The surface this binder covers is a mostly helical face of a PilT-like protein from Caulobacteraceae, where a patch of aromatic and aliphatic side chains is flanked by polar and charged ones. The binder is a 72-residue minibinder with four helices.

Target sequence: MITVDSNVFVYLYDDRAPEKAATAEVVVRALAERKSAVALQVVGEVQNVLRRKFKTPNWKAAQVGHNLLQAFETFSYSRDAVDRALGQLSTGRFSYWDALLLASADEAGCTTLLSEDMKSGDRLGNVEIVNPFAPDGGLSARARELLEA

Starting binder sequence: MTDKEEFEQLARNFRKAYAEAMKLKTLSYEEARGFLKEFDLPSGDPFLILAFVLMHKRKANPNVYVNAIRRQ

Predicted starting complex, target first:
């Protein structure tokens, strides 16, 4: 199962990155067709970034969050995922929130996390991190391979 | 326009768009985007387009969506 970091969704609303916005829409449609699940942590992060970065009014940011919940199945993290995230934080390899997303994705049965901000090819448990963006802002070859399988 | 007035206009437009879409047996992503655009809804929001397609597939009551996003 493939899941996604919040930054990929945030590109949908970023007028300054039209190539990545178009690629993010392709990713979102592919994930929906595959009935992929989205972390509840990511829903919260998307609304927060919209309000903080793009100055989106609270009610509009909430609408985006509600639409996300309507469009996707979801998962959350457990106490064990928190313990794993704290362990990763101690090594400095991942931020706490990145490690928590990876650990909760692993618990949910995900094998791929699409993320631009983490090092492509790294993993936690069974979850491989894959950058969905090629250098030109289009869909990366690895992400295309995974989304088309 | 106040936030409440903006929400109520969105809710009215959503119900109209959904009623027209429900006349079709199936609804594609691009058809859903078209209905949203026709009725002055955020047709550039992929999450809204997907939610609209899914609701159509499930024959969902449009008030489920309106009530979920109601600002209160």
């Amino acid at each position: 199962m493939i899941t996604v970091d919040s930054n990929v969704f945030v590109y949908l609303y970023d007028d300054r990155a039209p190539e990545k916005a178009a690629t993010a829409e392709v990713v979102v449609r592919a994930l929906a067709e595959r009935k992929s699940a989205v972390a509840l942590q990511v829903v919260g992060e998307v609304q927060n970034v919209l309000r903080r970065k793009f100055k989106t009014p609270n009610w509009k940011a909430a609408q985006v969050g509600h639409n996300l919940l309507q469009a996707f199945e979801t998962f959350s993290y457990s106490r064990d995922a928190v313990d794993r995230a704290l362990g990763q934080l101690s090594t400095g390899r991942f931020s706490y929130w990145d490690a928590l997303l990876l650990a909760s994705a692993d618990e949910a049965g995900c094998t791929t996390l699409l993320s631009e901000d983490m090092k492509s090819g790294d993993r936690l448990g069974n979850v491989e991190i894959v950058n969905p963006f090629a250098p030109d802002g289009g869909l990366s070859a690895r992400a295309r391979e995974l989304l088309e399988a | 326009m106040t936030d409440k007035e903006e929400f109520e206009q969105l809710a009215r437009n959503f119900r109209k768009a959904y009623a027209e879409a429900m006349k079709l047996k199936t609804l594609s992503y691009e058809e859903a985007r078209g209905f949203l655009k026709e009725f002055d809804l955020p047709s550039g929001d992929p999450f809204l387009i997907l939610a609209f397609v899914l609701m159509h597939k499930r024959k969902a009551n449009p008030n489920v969506y309106v009530n979920a996003i109601r600002r209160q």

All structures and outcomes here are computed from models of the interface, not measured. Each substitution is made in the binder, and each mutant is compared with the current lead, the best design up to that point.

## F47L in helix 3

Is the F47L mutant predicted to be affinity-enhancing, affinity-reducing or neutral?

Affinity-enhancing, by a large predicted margin. The binder's F47 sits against the target's hydrophobic patch, touching F9, L12, Y13, V28, V64, N67, L68 and F72. Leucine keeps only F9, L12, Y13 and L68. Elsewhere, binder F7 and L10 now meet target W59 and binder L50 reaches target V28, while binder L48 leaves target N67. The smaller side chain may let the whole binder settle more comfortably. This mutant becomes the current lead.

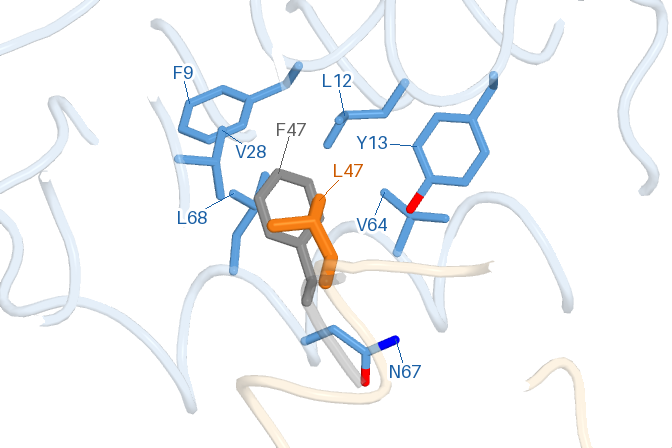
F47L, with the old side chain in gray, the new one in orange and target residues including F9, L12, Y13 and L68 in blue. These views use one predicted model apiece and draw its polar contacts as dashes; only those that persist from model to model count as bonds in the text.

## L47M in helix 3

Is L47M an upgrade over the current lead?

No, it is predicted to be a large downgrade. Methionine still touches target F9, L12 and L68, but trades Y13 for N67 and F72. Binder Y65 also loses its hydrogen bond to target Q63, and binder A68 its contact with target H66. Hydrophobicity alone seems insufficient here, and leucine's compact, branched shape probably matters.

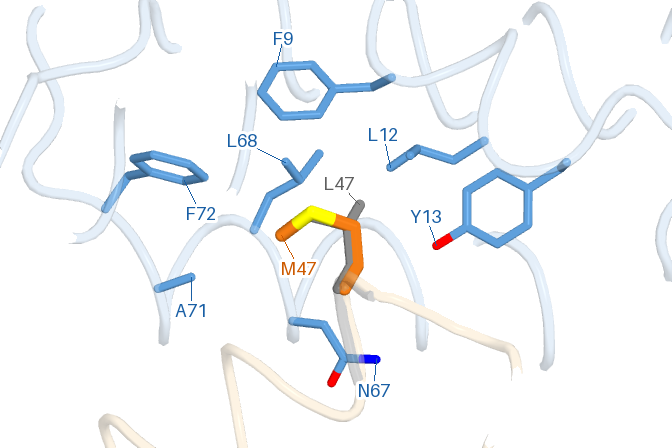
L47M among target F9, L12, Y13, N67, L68 and F72.

## L50Y in helix 3

Does binding survive L50Y intact?

No, predicted binding weakens sharply. The binder's L50 rests on target V28 and A32. Tyrosine keeps A32 but leaves V28 for target R29 and E33, hydrogen-bonding to the latter. Meanwhile, hydrogen bonds from binder Y29 to target E25 and from binder R58 to the target's Q70 backbone disappear. The larger ring appears to gain its bond at the expense of established ones.

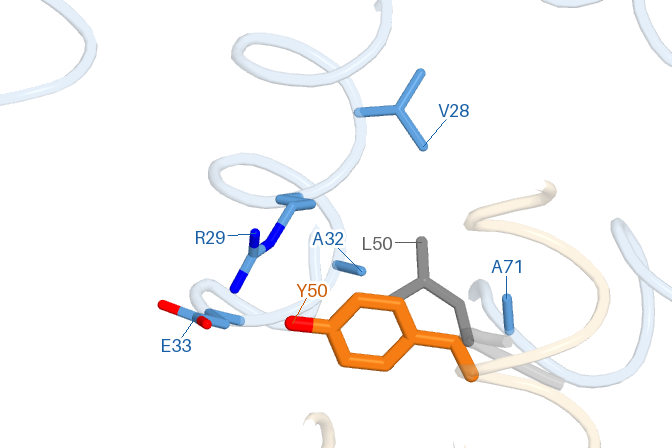
L50Y beside target V28, R29, A32 and E33.

## R58D in helix 3

Would R58D compromise the binder's hold on the target?

Yes, the modelled hold is much weaker. The binder's R58 hydrogen-bonds to both the side chain and the backbone of target Q70, which aspartate hardly reaches. Binder Y65 also loses its bond to target Q63 and its packing against Q70. Aspartate is short and lacks arginine's hydrogen-bond donors, which likely explains the loss.

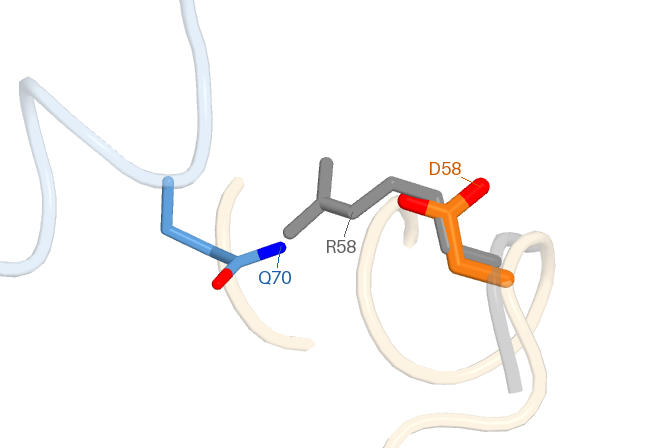
R58D next to target Q70.

## L47Y in helix 3

Is my colleague right that the L47Y mutant binds more poorly than the current lead?

Yes, it is predicted to bind far more poorly. The binder's leucine nestles against target F9, L12, Y13 and L68, but the tyrosine mutant cannot be placed reliably, so there are no new contacts to interpret. A bulky ring with a polar tip may fit this greasy patch badly.

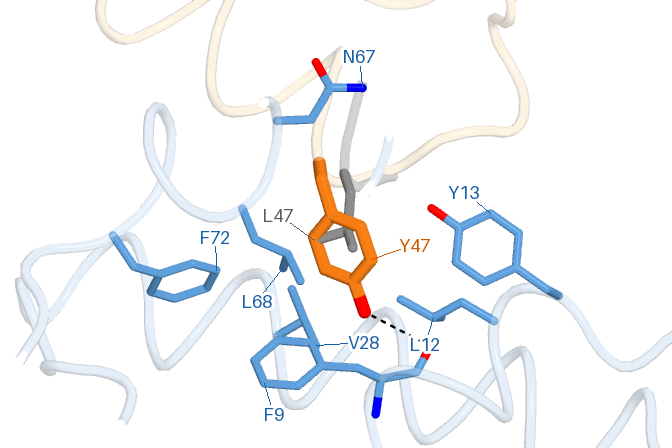
L47Y with target residues including F9, L12, Y13 and L68.

## E6R in helix 1

Is E6R harmful or helpful to the complex?

Very harmful, according to the prediction. The binder's E6 lies against target W59 and forms a salt bridge with target K60. Arginine finds no lasting contact, and binder I69 comes away from target Q63 and H66. Reversing the charge presumably turns attraction to the lysine into repulsion.

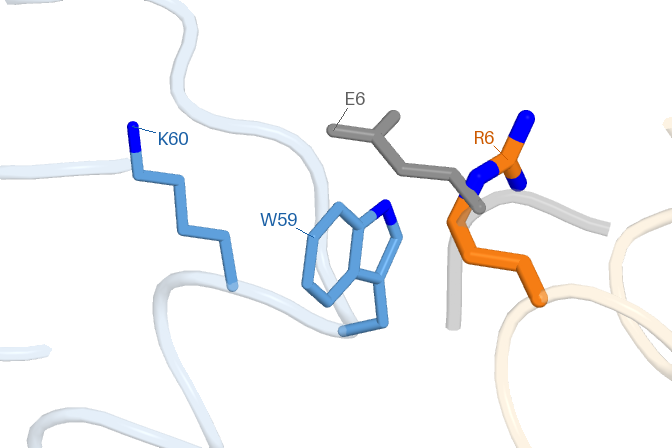
E6R near target W59 and K60.

## Y65F in helix 4

Should Y65F be classed as enhancing affinity, reducing it or leaving it unchanged?

It greatly reduces computed affinity. The binder's Y65 hydrogen-bonds to target Q63 and N67 while leaning on N67 and Q70. Phenylalanine touches the same residues but makes neither bond. Because only the hydroxyl is removed, this mutant points quite directly to the value of those hydrogen bonds.

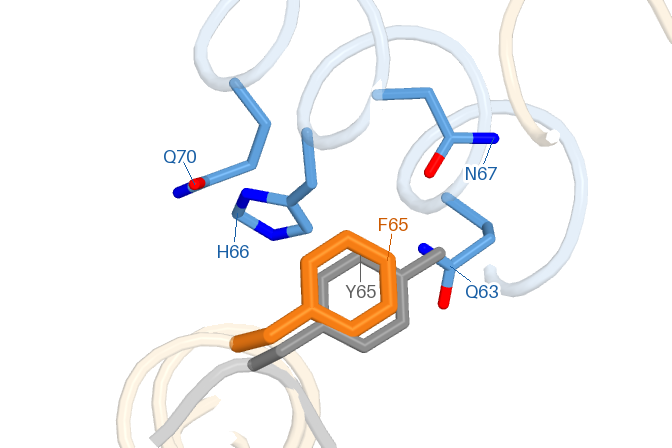
Y65F beside target Q63, H66, N67 and Q70.

## Y29R in helix 2

Does Y29R improve on the current lead for binding?

No, the prediction is a steep downgrade. The binder's Y29 hydrogen-bonds to target E25 and lies along the target's own R29. The mutant's position on the target is too uncertain to read contacts from. Repulsion between the new arginine and the target's is one possible cause.

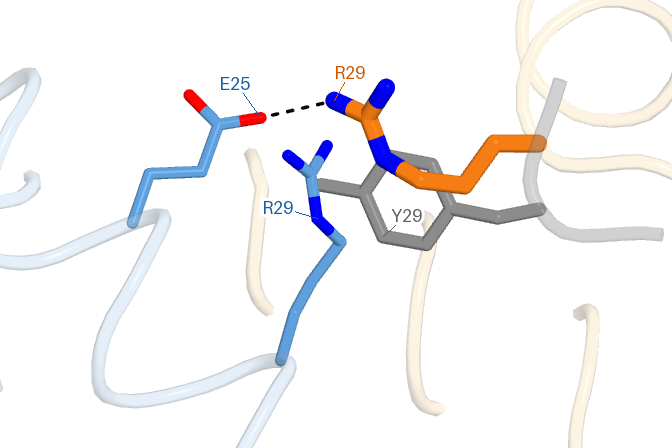
Binder substitution Y29R with target E25 and R29.

## M55R in helix 3

Does binding come through M55R intact?

No, it is expected to weaken greatly. The binder's M55 rests against target Q70, which arginine only grazes. Binder A51 also parts from that glutamine, and binder Y65 and A68 lose their respective links to target Q63 and H66. A longer, charged side chain may be unable to lie as snugly as methionine.

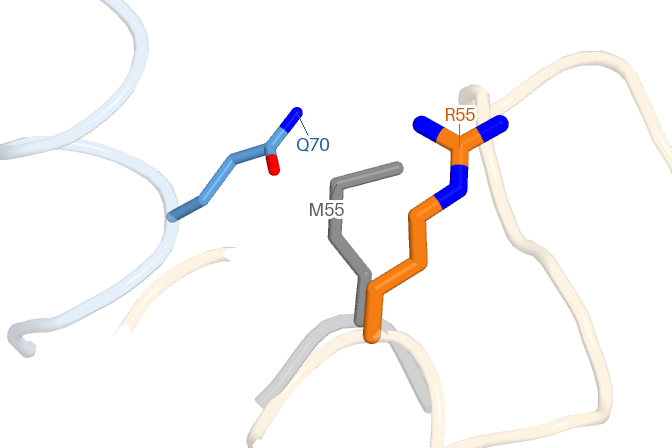
M55R next to target Q70.

## Y29W in helix 2

Is Y29W likely to loosen the binder's grip?

Yes, severely, in the model. Tryptophan preserves tyrosine's packing against target R29 but not its hydrogen bond to target E25. The salt bridge from binder E30 to target R29 goes too, along with some helix 4 contacts. An aromatic ring alone seems inadequate without a suitably placed hydroxyl.

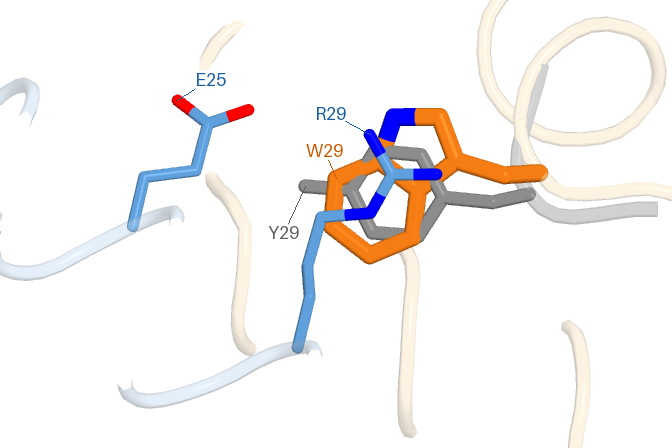
Y29W beside target E25 and R29.

## Y65K in helix 4

My colleague expects the Y65K mutant to bind less well than the current lead. Do you agree?

Yes, its computed binding is far weaker. Lysine keeps none of tyrosine's contacts with target Q63, N67 and Q70, and merely brushes target E73. Binder A51 and A68 also lose contact with target Q70 and H66, respectively. A flexible, charged chain apparently cannot replace a rigid ring that both packs and hydrogen-bonds.

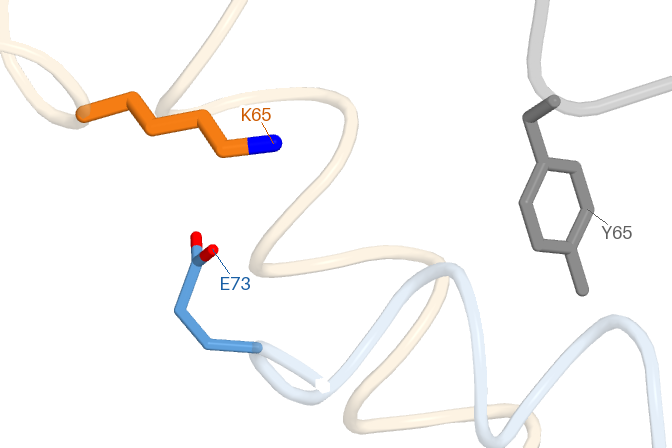
Y65K near target E73, with the old binder laid onto the new pose.

## R71V in helix 4

Does R71V help or harm the complex?

Neither, as it is predicted to be roughly neutral. In the current lead, binder R71 has no consistent contact with the target, whereas valine touches target W59. That added hydrophobic contact seems to count for little, and the substitution is not carried forward.

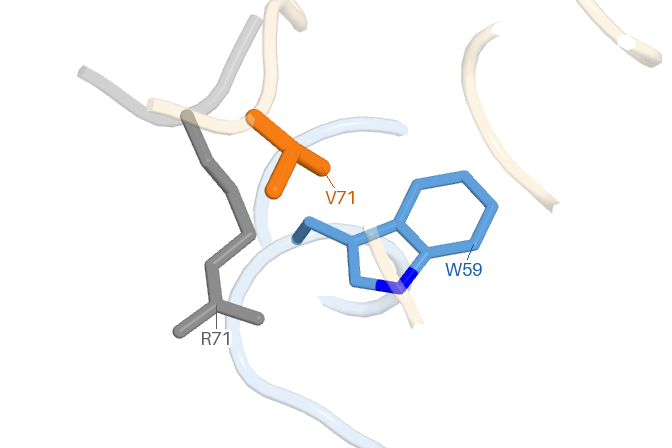
R71V next to target W59.

## A51H in helix 3

How would you classify A51H: affinity-enhancing, affinity-reducing or neutral?

Strongly affinity-reducing, by the prediction. The binder's A51 fits against target N67 and Q70. Histidine keeps both and adds a hydrogen bond to N67. However, binder L50 leaves target V28, binder M55 leaves target Q70, and binder R58 loses its bond to that glutamine's backbone. The ring probably props helix 3 away from the surface.

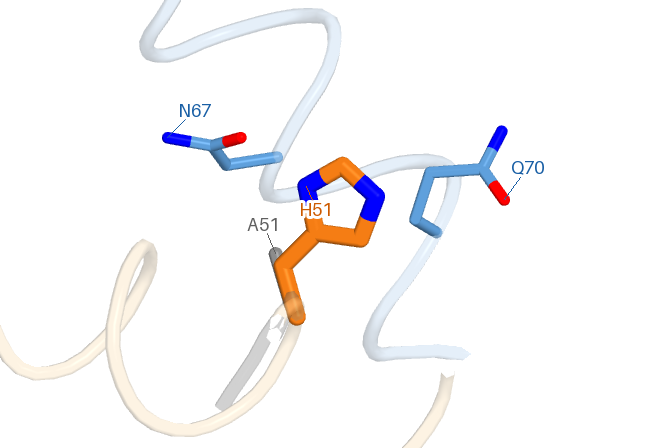
A51H against target N67 and Q70.

## L54A in helix 3

Is L54A an upgrade over the current lead?

Yes, it is a predicted upgrade. The binder's L54 presses on target A71, while alanine only skims target Q70 and A71. Binder K57 also no longer sits close to the like-charged K35 of the target. Trimming the side chain may ease crowding or allow a shift that relieves this repulsion, though the contacts cannot distinguish the two. This mutant, which also carries F47L, becomes the current lead.

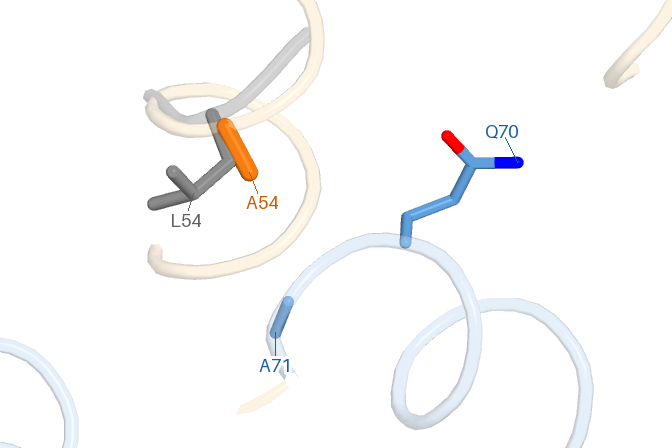
L54A beside target Q70 and A71.

## A51Y in helix 3

Does binding stay intact with A51Y?

No, modelled binding falls steeply. Like alanine, tyrosine touches target N67 and Q70, but binder Y65 loses its hydrogen bonds to target Q63 and N67, and binder M55 separates from target Q70. As with histidine, extra bulk here seems to displace useful neighbors.

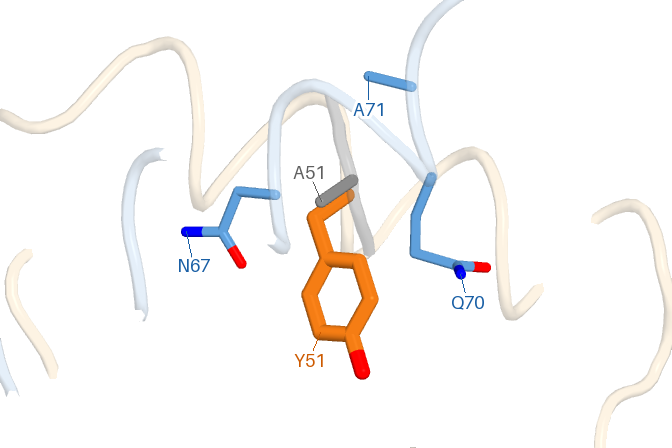
A51Y against target N67, Q70 and A71.

## L47F in helix 3

Would L47F compromise the hold of the current lead?

Yes, the predicted hold is far weaker. Restoring phenylalanine retains leucine's contacts and adds target V28, V64 and F72, yet binder Y65 loses its hydrogen bond to target Q63. Leucine thus wins with either leucine or alanine at binder position 54, suggesting that overall fit matters more than how much of the patch one side chain touches.

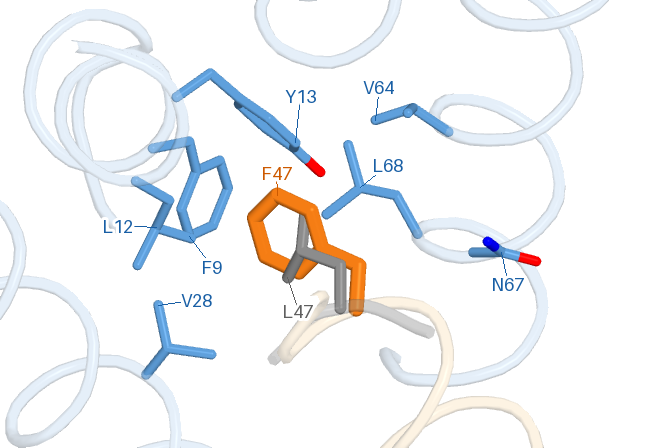
L47F among target F9, L12, Y13, V28, V64 and L68.

## The best design

The best design combines F47L and L54A. It is predicted to bind far better than the starting design, and its interface is modelled with confidence.

Final binder sequence: MTDKEEFEQLARNFRKAYAEAMKLKTLSYEEARGFLKEFDLPSGDPLLILAFVAMHKRKANPNVYVNAIRRQ

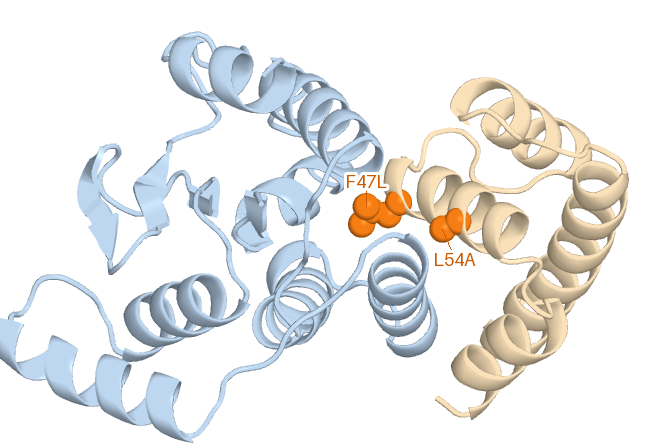
The whole final complex, with the target in pale blue, the binder in pale orange and the side chains changed by F47L and L54A as orange spheres.

## What does this target want from a binder?

The predictions favor modest hydrophobic side chains along binder helix 3: leucine at 47 for the target's F9, L12, Y13 and L68 patch, leucine at 50 for target V28 and A32, alanine at 51 and 54, and methionine at 55 against target Q70.

Around that core, they favor well-matched polar groups. The binder's Y29 hydrogen-bonds to target E25, its Y65 to target Q63 and N67, and its R58 to target Q70, while its E6 pairs with target K60 beside W59. Binder position 71 accepts arginine or valine about equally.

They disfavor aromatic rings at binder positions 47, 50 and 51, methionine at 47, arginine at 55, charge reversal at 6 or 58, and loss of the tyrosine at 29 or 65. In these models, a new contact is a poor trade when established ones give way elsewhere.